# Shaping a nanobody against a DUF1273 protein

We begin with a nanobody of 113 residues, set against a DUF1273 domain-containing protein from a Clostridiales bacterium. Every structure and binding outcome we discuss comes from a computer prediction, not an experiment.

The target: MNLCNITPPEQTCCFTGHRRIQPSQVEELNKRLSSIIDTLYKEGVRHFRCGGALGFDSLAALAVIRSKREHSDIRLILILPCIDQTHGWSRADERIYERIRESADEVVYTATEYSRQNMLLRDRALVDGCGICVAYMNSASGGTGYTVRYAVRSGLRVLNLGKSAIPIFTTA

The starting nanobody: DVQLQASGGGSVQAGGSLRLSCVASQNISNFDSMGWYRQVPGSQRERVALIHYDFTVYAGSVEGRFTISRDNAKNSIYLQMNNLKPEDSAVYYCRADSIRSYWGQGTQVTVSS

In silico complex, binder last:
């Protein structure tokens, strides 16, 4: 039984994906995000974790925010690497980030300063305690590939919204 | 609908080997993952081995002794179980995941001292 803020892993989903999304793919990706969030909600998922980065993270967070309008028991949790993550971002990207942060039900900072080590700590905190990971991965290399492999080894069911050329097997 | 047919269980003396097979009713490249789980009565199913695109994952208790493999042409995965121990005795289940999860009916493995 969950008391207060402790949620079973099977009710918690995280998102991971590439930071650059081709503009021509955004509309289709938004439709797929909405569809998979709805399916997971029907399975009992209520807590959705996003990392706050550009690209897929932002699309995922916005999709969760949209779904909250239809399902008031959905919670958006941001797992952020540091307080000043947006250093060097455009003002438009900073404003989107701030709106996402203001809409979140919980914001967790895993470190005070930006560093590569702190990004890895955030990636683990994003995954640890989840039962499902929704990925946008076109290549198995890089940071998204690392996070997906960590999720698989940790026992999460990983569902890839990337192109069908990279099928991802998952666990319960 | 997806069907998974597991086979290859049986009785063997400790130190022996068995090879489990799981045949899917559809092209296994359509799944996000496939794997083997096992269950002793009164316990939850535990993951034994998983095949994920380009890599495999094993439970610590079976690493080095068990090998999962895939044959796309036969729509099958396999579990080669070597140096079996009495604590490996369980019902072994094949599982496949996409947006939905599918289970096979299981095959009994019994390892005698």
């Amino acid at each position: 039984m969950n008391l207060c803020n402790i949620t079973p892993p099977e009710q918690t989903c995280c998102f991971t994906g590439h930071r650059r999304i081709q503009p021509s793919q955004v509309e289709e990706l938004n439709k797929r995000l909405s569809s998979i969030i709805d399916t997971l909600y029907k399975e009992g998922v209520r807590h959705f974790r996003c990392g706050g980065a550009l690209g897929f993270d932002s699309l995922a967070a916005l999709a969760v925010i949209r779904s909250k309008r239809e399902h008031s028991d959905i919670r958006l949790i941001l797992i952020l690497p540091c307080i000043d993550q947006t250093h060097g971002w455009s003002r438009a990207d900073e404003r989107i980030y701030e709106r996402i942060r203001e809409s979140a039900d919980e914001v967790v900072y895993t470190a005070t300063e930006y560093s590569r080590q702190n990004m890895l700590l955030r990636d683990r905190a994003l995954v640890d305690g989840c039962g499902i990971c929704v990925a946008y991965m076109n290549s198995a290399s890089g940071g998204t590939g690392y996070t997906v492999r960590y999720a698989v080894r940790s026992g999460l069911r990983v569902l890839n919204l990337g192109k069908s050329a990279i099928p991802i097997f998952t666990t319960a | 609908d997806v069907q998974l047919q597991a086979s290859g269980g049986g009785s063997v003396q400790a130190g022996g080997s068995l090879r489990l097979s799981c045949v899917a009713s559809q092209n296994i490249s359509n799944f996000d993952s496939m794997g083997w789980y096992r269950q002793v009565p009164g316990s939850q199913r535990e993951r034994v081995a998983l095949i994920h695109y380009d890599f495999t994952v094993y439970a610590g208790s079976v690493e080095g002794r068990f090998t999962i493999s895939r044959d796309n042409a036969k729509n099958s995965i396999y579990l080669q179980m070597n140096n079996l121990k009495p604590e490996d005795s369980a019902v072994y289940y094949c599982r496949a995941d996409s947006i939905r999860s599918y289970w096979g009916q299981g095959t009994q493995v019994t390892v005698s001292s």

Numbering runs sequentially along each chain, with no antibody scheme. The nanobody's CDR2 rests on a target helix and loop: H52 meets V152, F55 meets R149 and V152, and Y53 meets I166 and P167. From the framework, R47 hydrogen-bonds to the target backbone at V152 and R153, while R70 lies against F169.

On a neighboring target strand, L159 meets D32 of CDR1, and R157 meets D97, I99 and S101 of CDR3. I99 also reaches the target's I36 and T39. Each step alters the best design so far and is compared with it.

## 1. V57->M

V57, in CDR2, only grazes the target's V152 and R153. Methionine here is expected to reduce affinity. The model finds no reliable placement for the nanobody, perhaps because a long, flexible side chain suits this spot poorly. Valine stays.

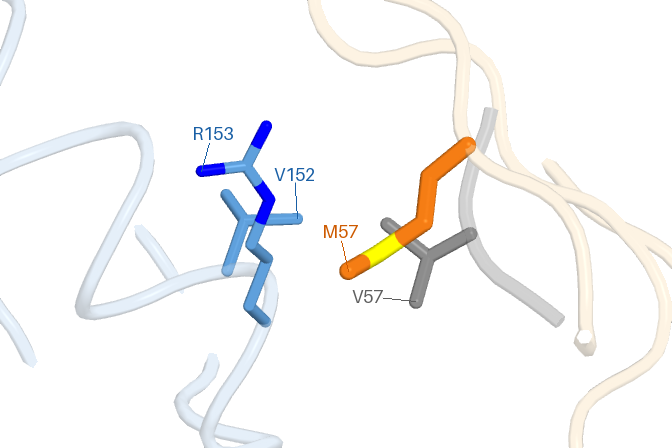
V57->M near V152 and R153, with the old side chain gray, the new one orange and target residues blue. In every panel, a dashed line is a polar contact in that particular model; the text follows the consensus of the predictions, so the two can differ.

## 2. V57->D

Now we give that lightly touching valine a negative charge. The prediction is reduced affinity, so we keep valine. Although the target's R153 might seem a natural partner, no dependable pose emerges to show a salt bridge.

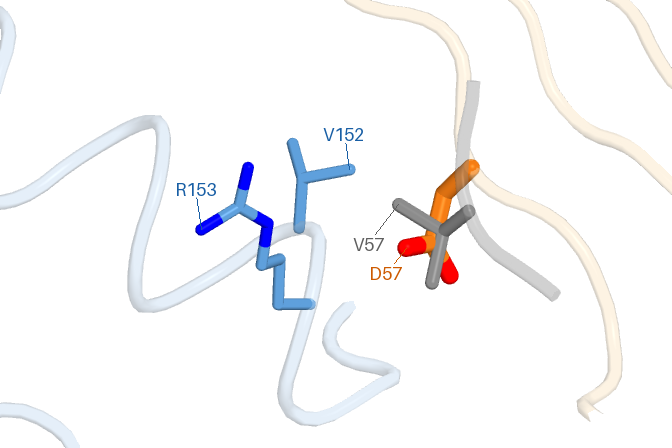
V57->D beside the target's V152 and R153.

## 3. D97->G

In CDR3, D97 lies against the target's R157. Removing its side chain is expected to reduce affinity, and we discard the change. The docking becomes uncertain; glycine may both surrender the contact and loosen the loop.

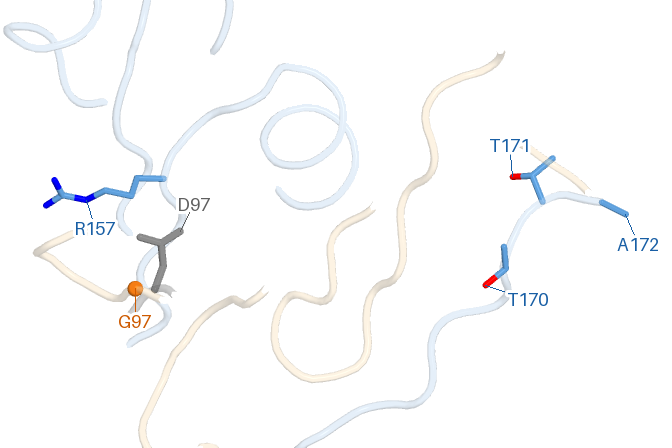
D97->G with the target's R157 and T170 to A172.

## 4. D32->Y

D32, in CDR1, rests on the target's L159. With tyrosine, expected affinity falls, and aspartate remains. A ring beside leucine sounds reasonable, but the complex has no convincing arrangement, possibly for lack of room.

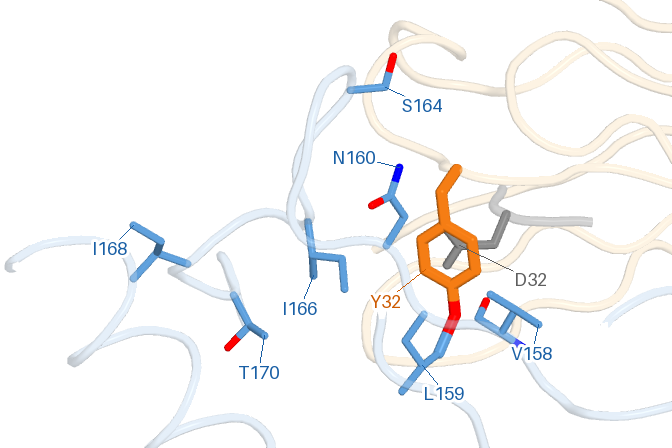
D32->Y among target residues including L159, N160 and I168.

## 5. S33->G

Next door, S33 just brushes the target's I168. Glycine is expected to reduce affinity, so serine stays. The pose is unresolved, and so faint a contact does not explain why.

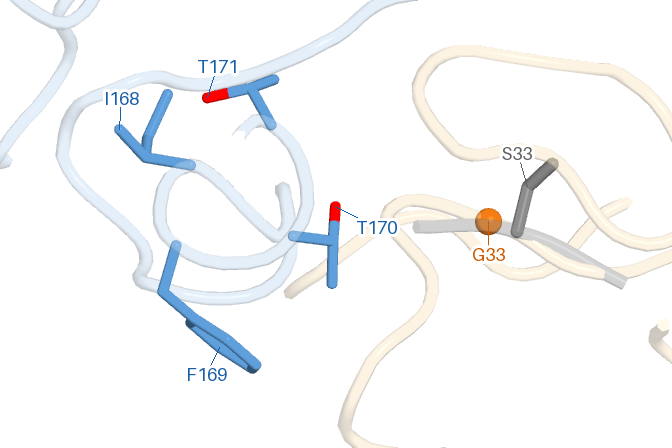
S33->G near the target's I168 to T171.

## 6. D32->Y and S98->Y

We pair tyrosine at 32, by the target's L159, with tyrosine at S98, a CDR3 residue skimming R157 and L159. Together they lower expected affinity, and neither is kept. No trustworthy pose appears. Since D32->Y is unfavorable alone, we learn little about position 98.

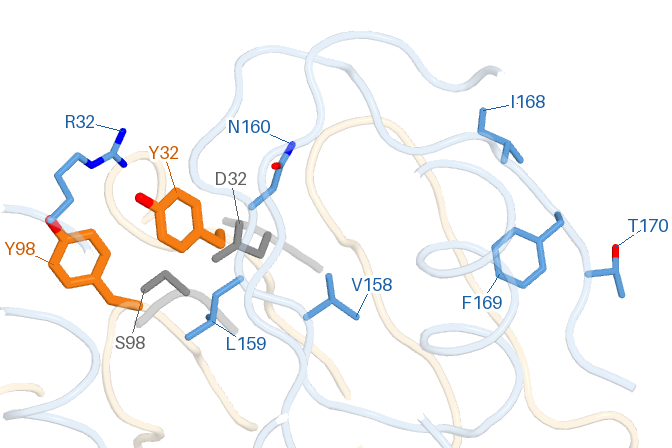
D32->Y and S98->Y with target residues including V158, L159 and N160.

## 7. D97->I

We return to D97, against the target's R157, this time with isoleucine. The substitution is expected to enhance affinity, and we carry it forward.

The nanobody shifts, and I97 still lies on R157. Arginine has a hydrocarbon stem beneath its charged tip, which a nonpolar neighbor can cover. Taken with the glycine result, this suggests that side-chain bulk matters here more than negative charge.

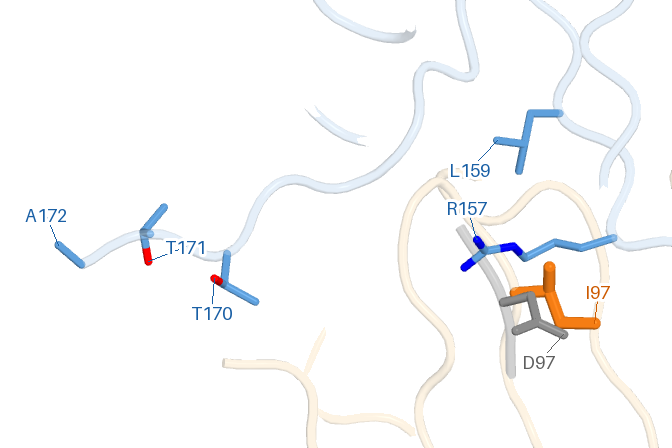
D97->I with target residues including R157 and L159.

## 8. F31->Y and F55->V

F31, in CDR1, has no consistent target partner, whereas F55 covers the target's R149 and V152. Changing both is expected to reduce affinity sharply, and we keep neither. The model cannot settle on a pose. Shrinking F55 is a plausible cause, but we cannot separate the two effects.

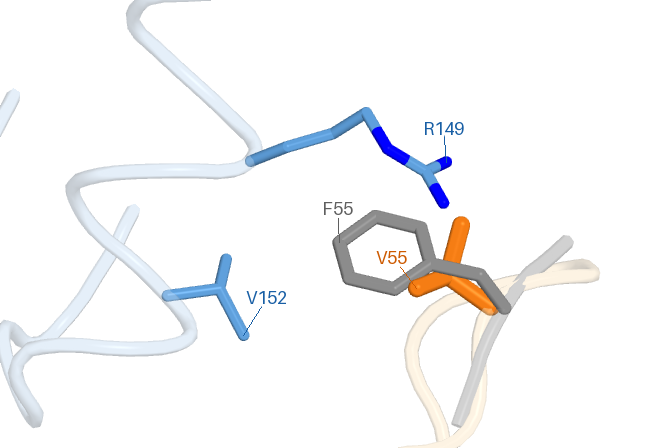
F55->V by the target's R149 and V152, with the variant overlaid on the earlier design's pose.

## 9. Y53->L

In the current pose, Y53 of CDR2 leans on the target's N160. Leucine brings an expected reduction in affinity, so tyrosine stays. The nanobody moves, leaving L53 only glancing off the target's M137. It probably lacks tyrosine's reach and broad face.

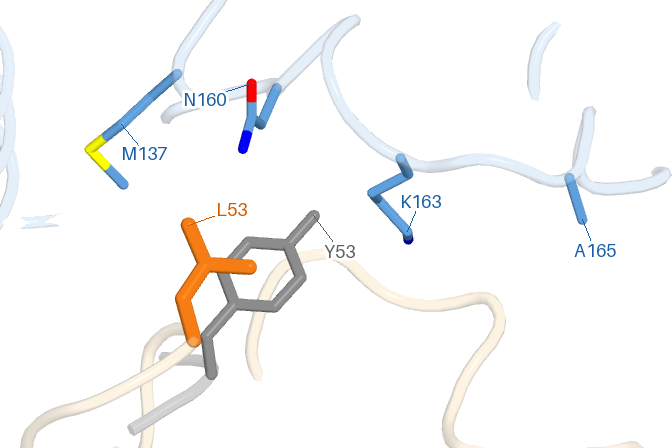
Y53->L with the target's M137, N160, K163 and A165.

## 10. H52->Y

H52, also in CDR2, sits on the target's V152 and V158. Tyrosine is expected to enhance affinity greatly, and it joins I97 in the best design so far.

Y52 keeps both valines and adds V148. The pose adjusts, and the nanobody's D54 now meets the target's F169. A larger aromatic ring likely fills this hydrophobic patch better than the more polar histidine.

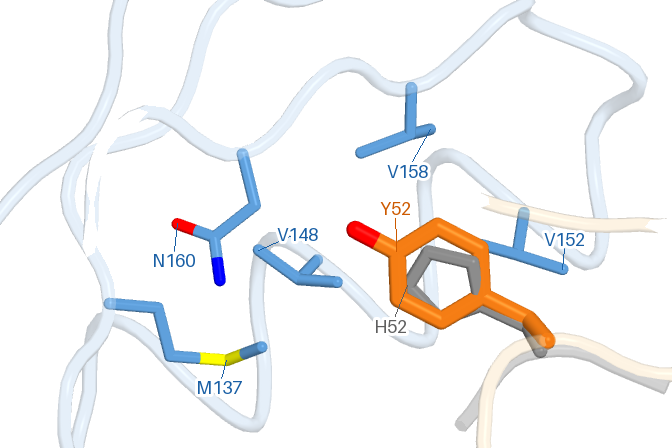
H52->Y among target residues including V148, V152 and V158.

## 11. S98->V

S98 still makes only passing contact with the target's R157 and L159. Valine causes a steep drop in expected affinity, and we set it aside. With no reliable pose, we can only suspect that branching crowds or distorts CDR3.

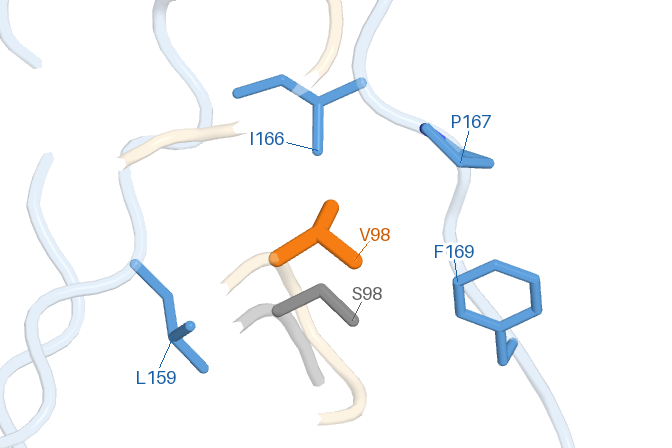
S98->V with the target's L159, I166, P167 and F169.

## 12. S98->F

What about phenylalanine at that same serine, beside the target's R157 and L159? It is expected to reduce affinity severely, so serine remains. Again the placement is uncertain. Both results suggest a need for something small or polar.

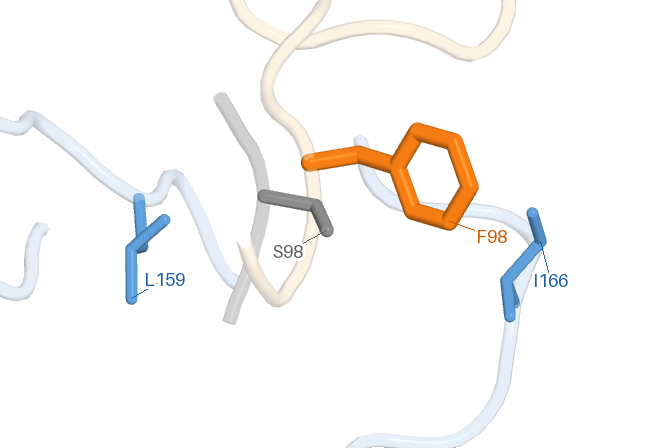
S98->F near the target's L159 and I166.

## 13. V57->D

V57 now rests against the target's R153, and we try aspartate in this new setting. Expected affinity falls a long way, and valine is retained. No credible pose forms. With methionine also unfavorable earlier, the position seems to prefer a compact nonpolar group.

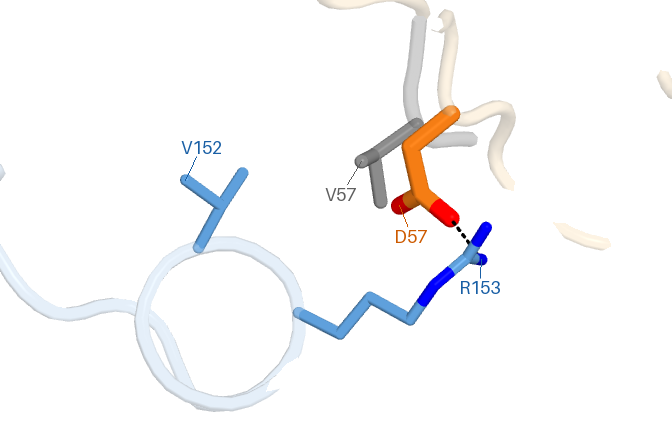
V57->D alongside the target's V152 and R153.

## 14. Y53->H

Y53 now lies on the target's I166. Histidine is expected to reduce affinity substantially, and we leave it behind. H53 merely skims the target's M137, N160, S164 and I168, while the nanobody's D54 loses F169. Like leucine, histidine may be too short to brace CDR2 against this loop.

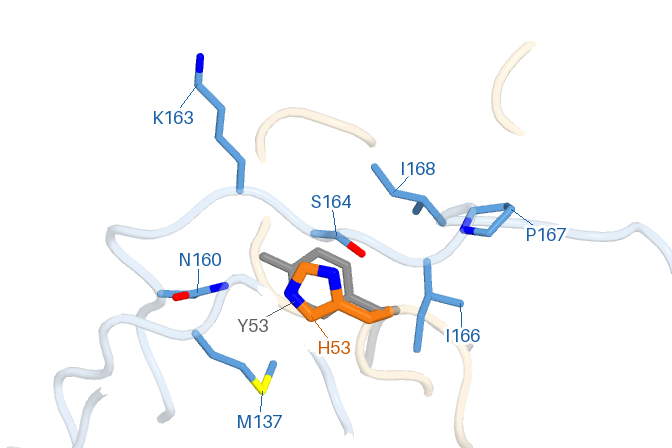
Y53->H with target residues including M137, N160, I166 and I168.

## 15. F55->I

F55 spans the target's R149, V152, R153 and F169. For isoleucine, we see a large expected reduction in affinity, so this substitution is dropped. I55 holds only R149, and D54 again loses the target's F169. Branching close to the backbone may give it the wrong shape to cover this surface.

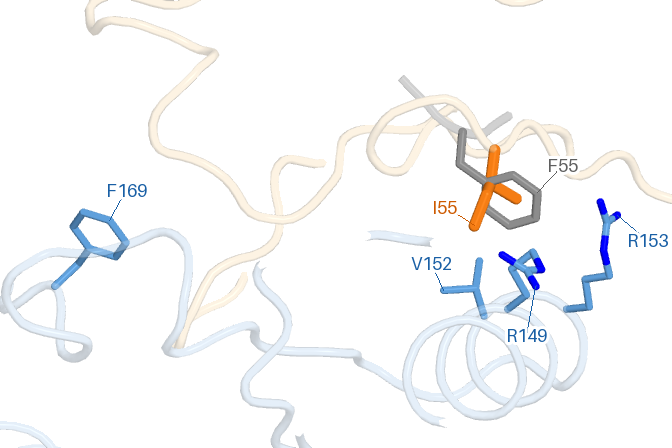
F55->I with the target's R149, V152, R153 and F169.

## 16. Y52->F and F55->L

Y52 sits on the target's V148, V152 and V158, and F55 on R149, V152, R153 and F169. Replacing them together is expected to enhance affinity, and both substitutions go forward.

F52 keeps the valines and adds M137 and F169. L55 gives up R153 but holds the rest. Removing the hydroxyl may suit the oily patch, and leucine, branching farther out than isoleucine, may preserve the needed reach. Neither is tested alone, so the credit belongs to the pair.

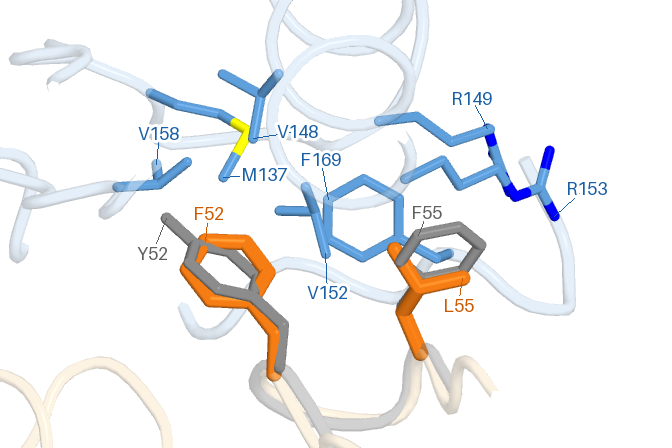
Y52->F and F55->L among target residues including M137, V148, R149, V152 and F169.

## 17. F52->V and L55->W

Here we shrink F52, which sits among the target's valines, M137 and F169, and enlarge L55, which meets R149, V152 and F169. The combination is expected to reduce affinity markedly, and we keep neither. The pose becomes indeterminate. Valine could leave a cavity, tryptophan could crowd its neighbors, or both.

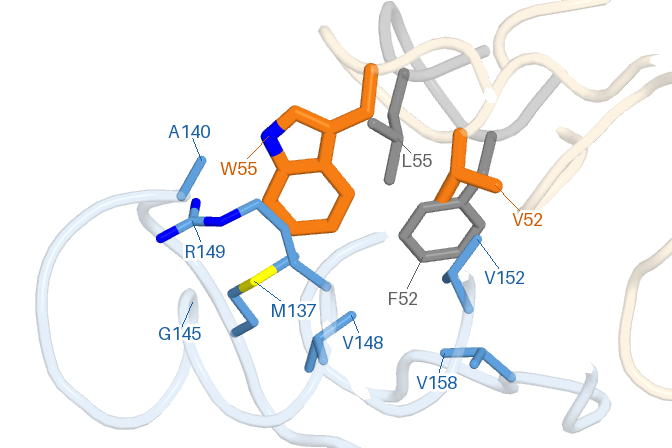
F52->V and L55->W with target residues including V148, R149, V152 and V158.

## 18. D54->Y and R100->D

D54, in CDR2, lies along the target's I168 to T170, hydrogen-bonding to the backbone of F169 and T170 and to the T170 side chain. R100, in CDR3, grazes the target's E43 and R157. This pair brings a heavy loss of expected affinity and is discarded.

Y54 keeps only I168, while D100 puts a negative charge near the acidic E43. The nanobody's F52 also loses M137, and Y53 loses F169. Broken hydrogen bonds and repulsion could each contribute.

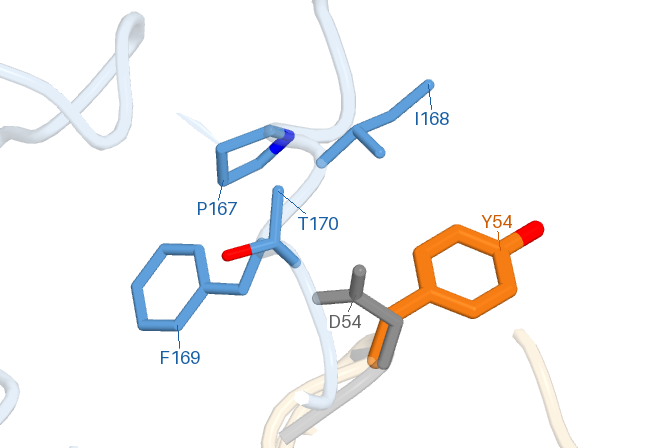
D54->Y beside the target's P167 to T170.

## What this target wants

The best design overall comes from step 16, carrying H52->F, F55->L and D97->I relative to the start. Its interface is confidently modelled, and its expected affinity is greatly enhanced.

The final nanobody: DVQLQASGGGSVQAGGSLRLSCVASQNISNFDSMGWYRQVPGSQRERVALIFYDLTVYAGSVEGRFTISRDNAKNSIYLQMNNLKPEDSAVYYCRAISIRSYWGQGTQVTVSS

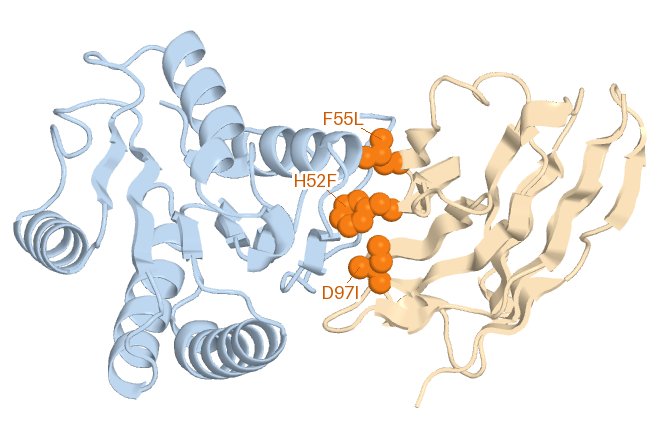
The whole final complex, with the target pale blue, the binder pale orange and side chains differing from the start as orange spheres.

The predictions favor an interface centered on CDR2. They want a large aromatic ring at 52, on the target's patch of M137, V148, V152, V158 and F169. Alongside F52, leucine at 55 covers R149, V152 and F169. Tyrosine at 53 lies along the target loop and hydrogen-bonds to N160, aspartate at 54 bonds to F169 and T170, and compact valine at 57 meets R153.

Around this core, the favored design has isoleucine at 97 against the target's R157, and I99 on I36 and T39. Its D32, R47 and I99 all hydrogen-bond to the target backbone.

The predictions discourage glycine at 33 or 97, tyrosine at 32, shorter residues at 53, isoleucine at 55, methionine or aspartate at 57, and hydrophobic bulk at 98. With less certainty, they warn against disturbing D54 or placing an acid near the target's E43. Above all, they favor hydrophobic side chains shaped to fit, with the surrounding hydrogen bonds intact.